Client: My target is a DUF4189 domain-containing protein from Notoacmeibacter sp. The site is one face of a helix, together with the loop and strand that follow it.

Target sequence: MKTGLLKSAFVCCMLATGLAGITPAFAQDYYGAIAYSPERGAWGWAKDYQSQDEAEDRAMEECEQRSDGTECRVATWFRNGCGSLASGPNGWGADWGNSDWEAATKAMERCSEHSKDCKVKEKICVQQ

Starting nanobody: EVQLVESGGGLVQAGGSLRLSCVASGIIVSNYLLAWYRQPPGNERDWVATIAGDSTAYADSVKGRFTVSRDNAKNTLYLQMNSLEPEDTATYYCWDHDNDIWGQGTLVTVSS

How do they meet?

Consultant: All the structures and changes in binding here come from computation, not measurement. Numbering is sequential along each chain, with no antibody scheme.

On the target helix, the binder's Ala52 rests against Trp101, Ser55 against Thr105, and Trp47 and Ala57 against Glu109. Binder Trp95 and His97 reach the strand. Binder Asp46, Lys63 and Asp100 form salt bridges with target Lys116, Glu109 and Lys119, respectively.

Client: What do L33T, Y58K and D98N do together?

Consultant: Binder Leu33 grazes target Trp101, Ala104 and Val120, Tyr58 brushes target Glu109, and Asp98 has no consistent partner. The modelled interaction gets much weaker. The variant has no reliable placement on the target, so contacts cannot tell us which edit is responsible.

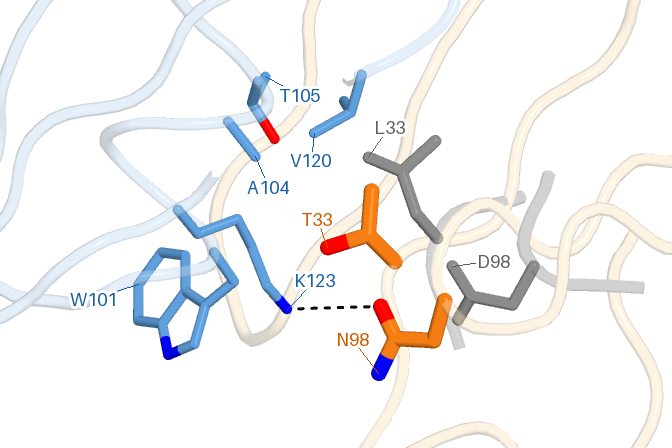
L33T and D98N are shown with old side chains in gray, new ones in orange, and target Trp101, Ala104, Thr105, Val120 and Lys123 in blue. Only one of the repeated predictions is pictured each time, with dashes for its possible hydrogen bonds; the description keeps to bonds found in a majority of the models.

Client: What about H97D?

Consultant: His97, in CDR3, lies against target Lys119 and Val120 and hydrogen-bonds to the Val120 backbone. The result is a predicted loss. The new arrangement is uncertain, but aspartate may fail to replace those contacts in this parent sequence.

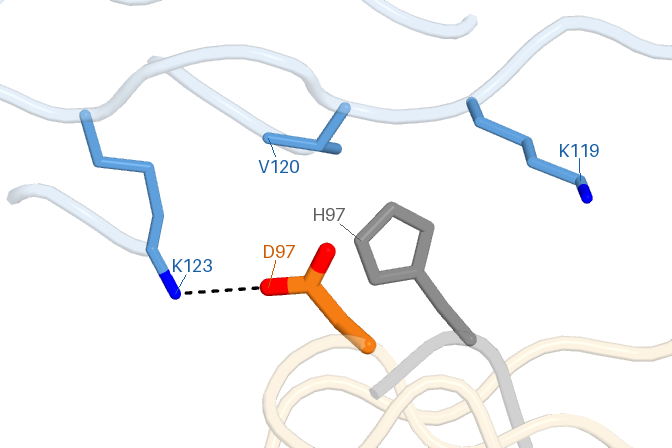
H97D is shown beside target Lys119, Val120 and Lys123.

Client: And G53L, A57L and D100Y?

Consultant: Binder Gly53 skims target Trp101, Ala57 touches target Glu109, and Asp100 pairs with target Lys119. This is a far poorer predicted binder, without a dependable pose. Added bulk in CDR2 or the missing charge could each contribute.

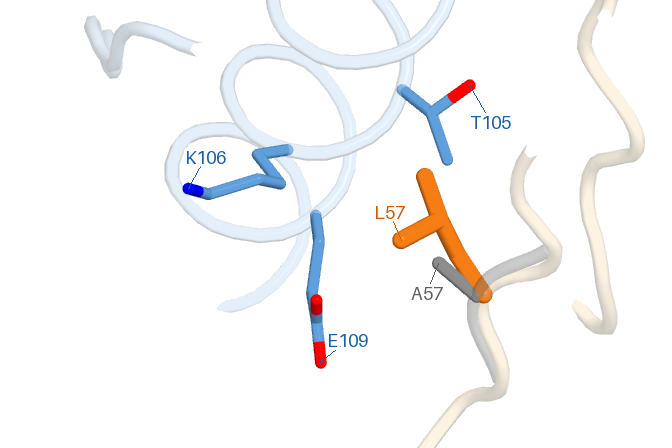
A57L is shown near target Thr105, Lys106 and Glu109, with the variant laid onto the parent's pose.

Client: How does A52S fare?

Consultant: Ala52, in CDR2, sits against target Trp101. Serine is expected to reduce affinity sharply. No trustworthy structure emerges, though a hydroxyl may be hard to accommodate so close to the aromatic ring.

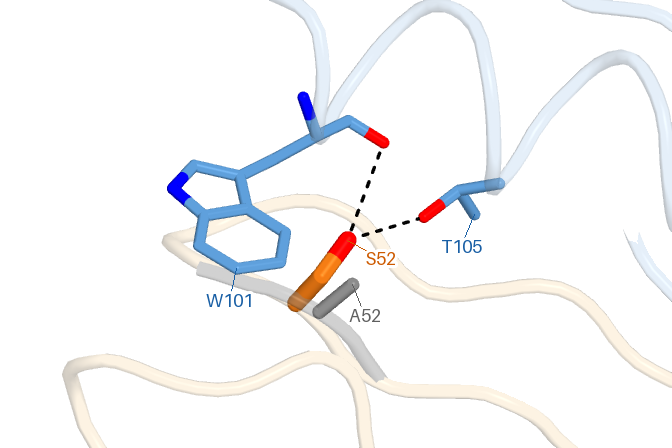
A52S is shown with target Trp101 and Thr105.

Client: What happens with D100N?

Consultant: Binder Asp100 makes the CDR3 salt bridge to target Lys119. The modelled interaction gets weaker. The pose is unresolved, but asparagine keeps roughly the same shape, which suggests that the negative charge matters.

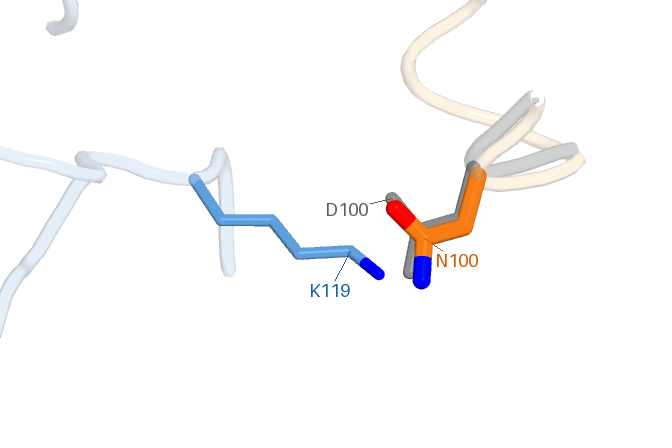
D100N is shown beside target Lys119.

Client: And D98P, in the same loop?

Consultant: Asp98 has no lasting contact with the target. Proline brings a large predicted loss and leaves the placement unclear. Contacts do not explain this; proline's restricted backbone might distort CDR3.

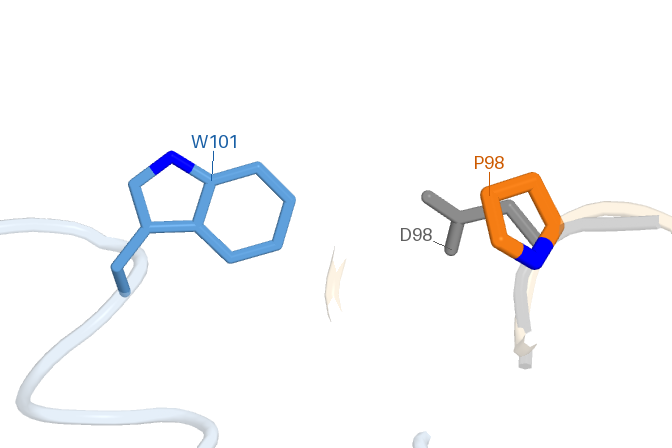
D98P is shown with target Trp101, with the variant overlaid on the parent's pose.

Client: What of G53F, S55Y and A57N?

Consultant: In CDR2, Gly53 lightly meets target Trp101, while Ser55 and Ala57 lean on target Thr105 and Glu109. Predicted binding is much weaker, with no settled pose. Three larger side chains may crowd the helix, but their effects cannot be separated.

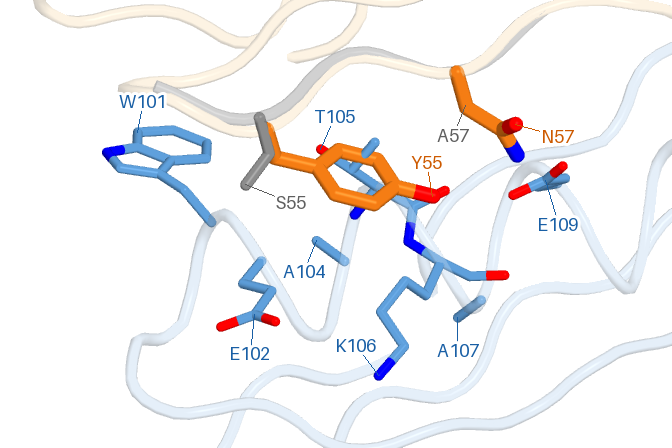
S55Y and A57N are superimposed on the parent's pose near target Trp101, Glu102, Thr105 and Glu109.

Client: What does N31W do?

Consultant: Asn31, in CDR1, only just reaches target Trp101. The variant is a poorer predicted binder. Its geometry is uncertain, so there is no evidence that the two tryptophans stack and no clear reason for the loss.

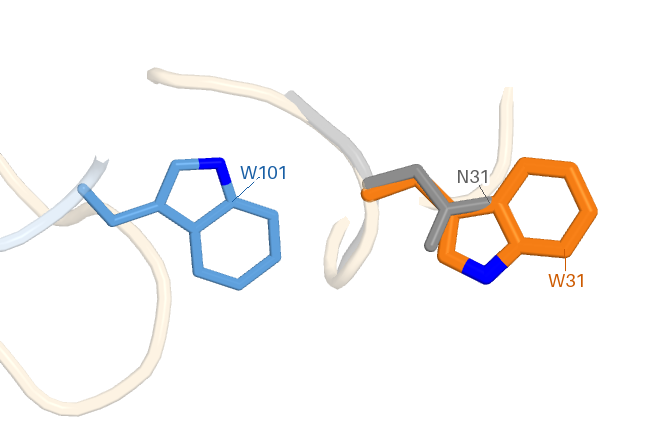
N31W is shown with target Trp101.

Client: And S55T?

Consultant: Binder Ser55 nestles against target Thr105. Threonine causes a large predicted loss. Without a credible pose, I can only infer that its extra methyl group fits badly or shifts the CDR2 turn.

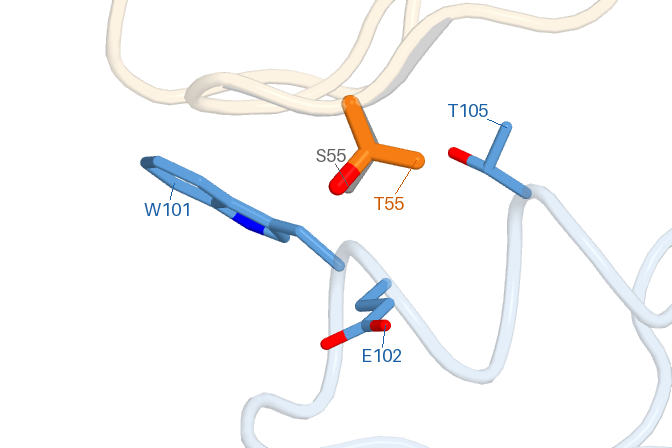
S55T is shown near target Trp101, Glu102 and Thr105.

Client: How about T50I?

Consultant: Thr50, in CDR2, makes marginal contact with target Thr105. The modelled interaction gets stronger, and this variant becomes the parent sequence. Ile50 now sits firmly against Thr105, probably because a larger, nonpolar side chain fills the space beside the helix better.

Elsewhere, binder Leu33 meets target Lys123, binder Arg45 meets target Asp117, and binder Tyr37 hydrogen-bonds to the backbone of target Cys118. Target Lys119, however, loses its contact with binder His97 and its salt bridge with binder Asp100.

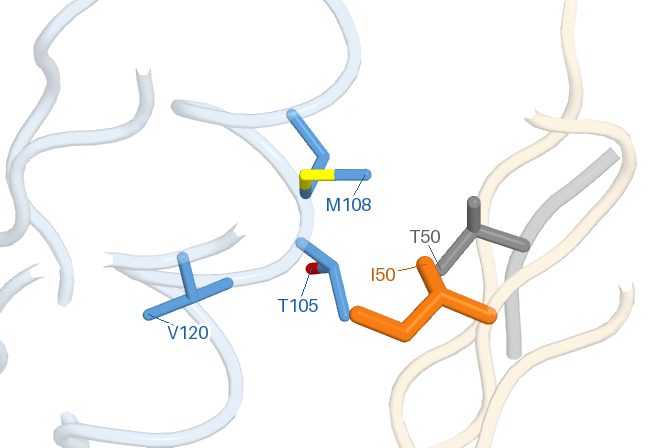
T50I is shown with target Thr105, Met108 and Val120.

Client: On that parent sequence, what do A52Y, D54I and H97V do?

Consultant: Binder Ala52 contacts target Trp101, Asp54 grazes the same ring, and His97 touches target Val120 and bonds to its backbone. The combination is expected to reduce affinity greatly, and it has no reliable pose. Tyrosine may be too large, and valine's side chain cannot hydrogen-bond, but neither effect is isolated.

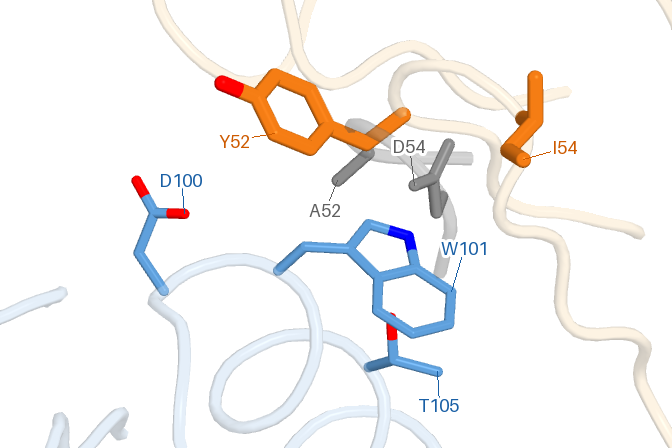
A52Y and D54I are shown near the target's Asp100, Trp101 and Thr105.

Client: What about A57G?

Consultant: Binder Ala57 now rests on target Thr105 and Glu109. Glycine gives a predicted gain and joins T50I in the parent sequence. It only brushes those residues, but the backbone of neighbouring binder Tyr58 gains a hydrogen bond to Glu109. Removing the methyl group plausibly lets the backbone approach the carboxylate.

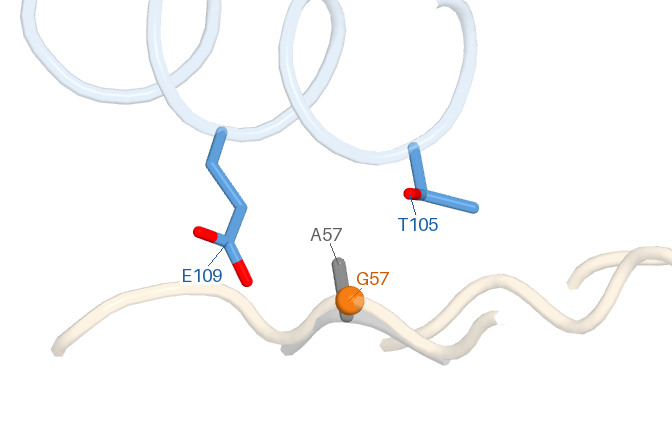
A57G is shown beside target Thr105 and Glu109.

Client: And T56R?

Consultant: Thr56, in CDR2, has glancing contacts with target Thr105 and Glu109. Predicted binding is essentially unchanged, so the edit is not kept. Arginine touches both just as lightly and forms no salt bridge, suggesting that this side chain lies at the edge of the interface.

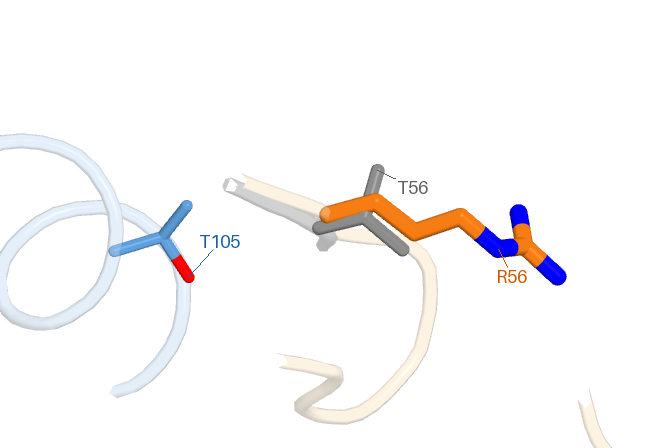
T56R is shown with target Thr105.

Client: What follows from I50L, Y58K and D98L?

Consultant: Binder Ile50 presses on target Thr105, the Tyr58 backbone bonds to target Glu109, and Asp98 skims target Lys123. The modelled interaction gets weaker.

Leu50 reaches both Thr105 and target Met108, and Lys58 keeps the backbone bond. However, binder Leu33 and Ser55 lose their hold on target Lys123 and Thr105, and binder Lys63 loses its salt bridge to Glu109. These losses may outweigh the added packing, though no single edit can be blamed.

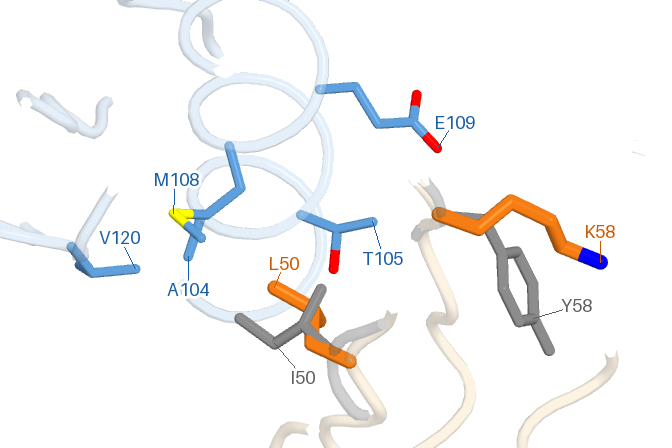
I50L and Y58K are shown with target Ala104, Thr105, Met108, Glu109 and Val120.

Client: How does A52P fare?

Consultant: Binder Ala52 still lies against target Trp101. Proline makes a far poorer predicted binder, with no convincing placement. Its ring may crowd the tryptophan or bend CDR2 out of shape.

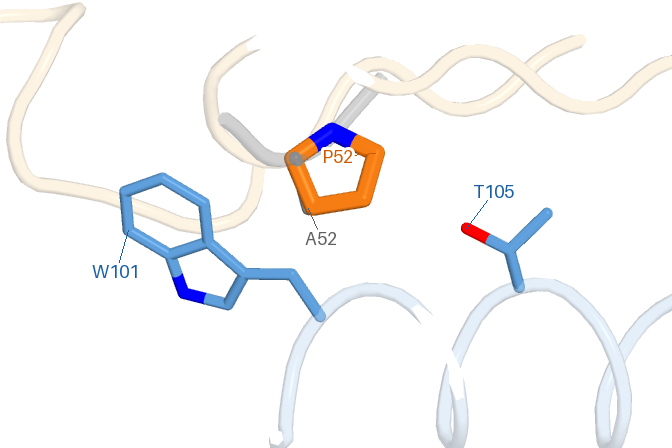
A52P is shown near target Trp101 and Thr105.

Client: What does H97L do?

Consultant: Binder His97 holds target Val120 through packing and a hydrogen bond to its backbone. The edit is expected to reduce affinity. Leucine settles against target Lys119 instead, while binder Trp102 loses contact with that lysine. Binder Asp98 gains a salt bridge to target Lys123, apparently too little to compensate for a nonpolar residue at position 97.

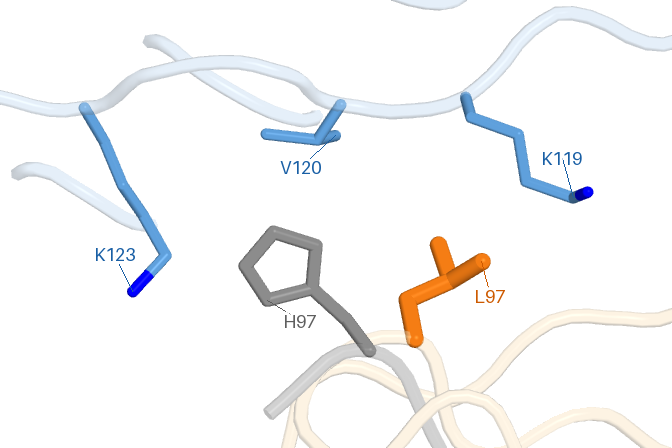
H97L is shown beside target Lys119, Val120 and Lys123.

Client: And S55G?

Consultant: Binder Ser55 sits on target Thr105. The predicted loss is large. Glycine leaves Thr105 and merely grazes target Trp101, and binder Arg45 no longer packs against target Asp117. Since threonine also fares badly, serine seems to offer a suitable size, and glycine may additionally loosen the turn.

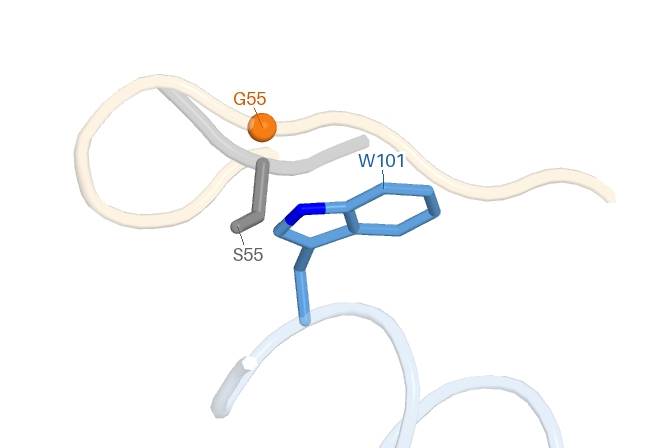
S55G is shown near target Trp101, with the parent binder laid onto the new pose.

Client: What about A52G, H97D and N99S?

Consultant: Binder Ala52 contacts target Trp101, His97 bonds to and touches target Val120, and Asn99 has no regular partner. Together, the edits are expected to enhance affinity, and all three are carried forward.

Gly52 only brushes Trp101, while binder Leu33 moves its contact from target Lys123 to that ring. Asp97 forms a salt bridge with Lys123, binder Asp100 regains its bridge to target Lys119, and Ser99 remains unengaged. Better charge pairing along the strand is a plausible reason. Yet H97D alone is a predicted loss in the starting sequence, so any benefit from it seems to depend on the accompanying or earlier edits.

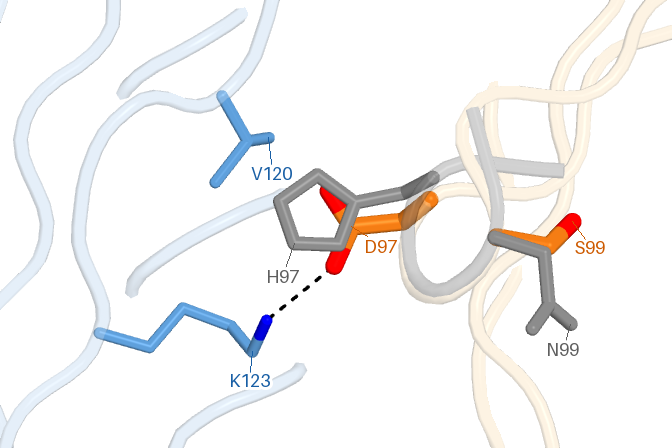
H97D and N99S are shown with target Val120 and Lys123.

Client: Which design comes out best overall?

Consultant: The one carrying T50I, A52G, A57G, H97D and N99S. It is a far better predicted binder than the start, and its interface is modelled with confidence.

Its sequence: EVQLVESGGGLVQAGGSLRLSCVASGIIVSNYLLAWYRQPPGNERDWVAIIGGDSTGYADSVKGRFTVSRDNAKNTLYLQMNSLEPEDTATYYCWDDDSDIWGQGTLVTVSS

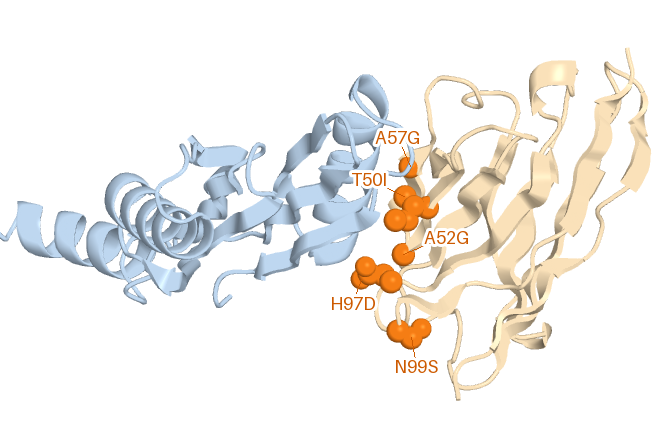
The whole complex is shown with the target in pale blue, the binder in pale orange, and side chains that differ from the start as orange spheres.

Client: So what does this target want from a binder?

Consultant: Along the helix, the predictions favor nonpolar packing beside a compact CDR2. Binder Leu33 covers target Trp101, Ile50 covers target Thr105 and Met108, and Trp47 spans target Met108, Glu109 and Ser112. Serine is preferred at binder position 55 and glycine at 57. Glycine also fits at 52, though it appears only in combination.

Along the strand, they favor acidic side chains, with binder Asp97 and Asp100 facing target Lys123 and Lys119, and binder Trp95 and Trp102 lying against Lys119. The framework supplies further polar contacts, although no edit tests them: binder Arg45, Asp46 and Lys63 pair with target Asp117, Lys116 and Glu109, and Tyr37 bonds to the target's Cys118 backbone.

The predictions argue against anything larger than alanine at binder position 52, several bulky substitutions in CDR2 at once, leucine at 97, proline at 98, and removing the charge at 100.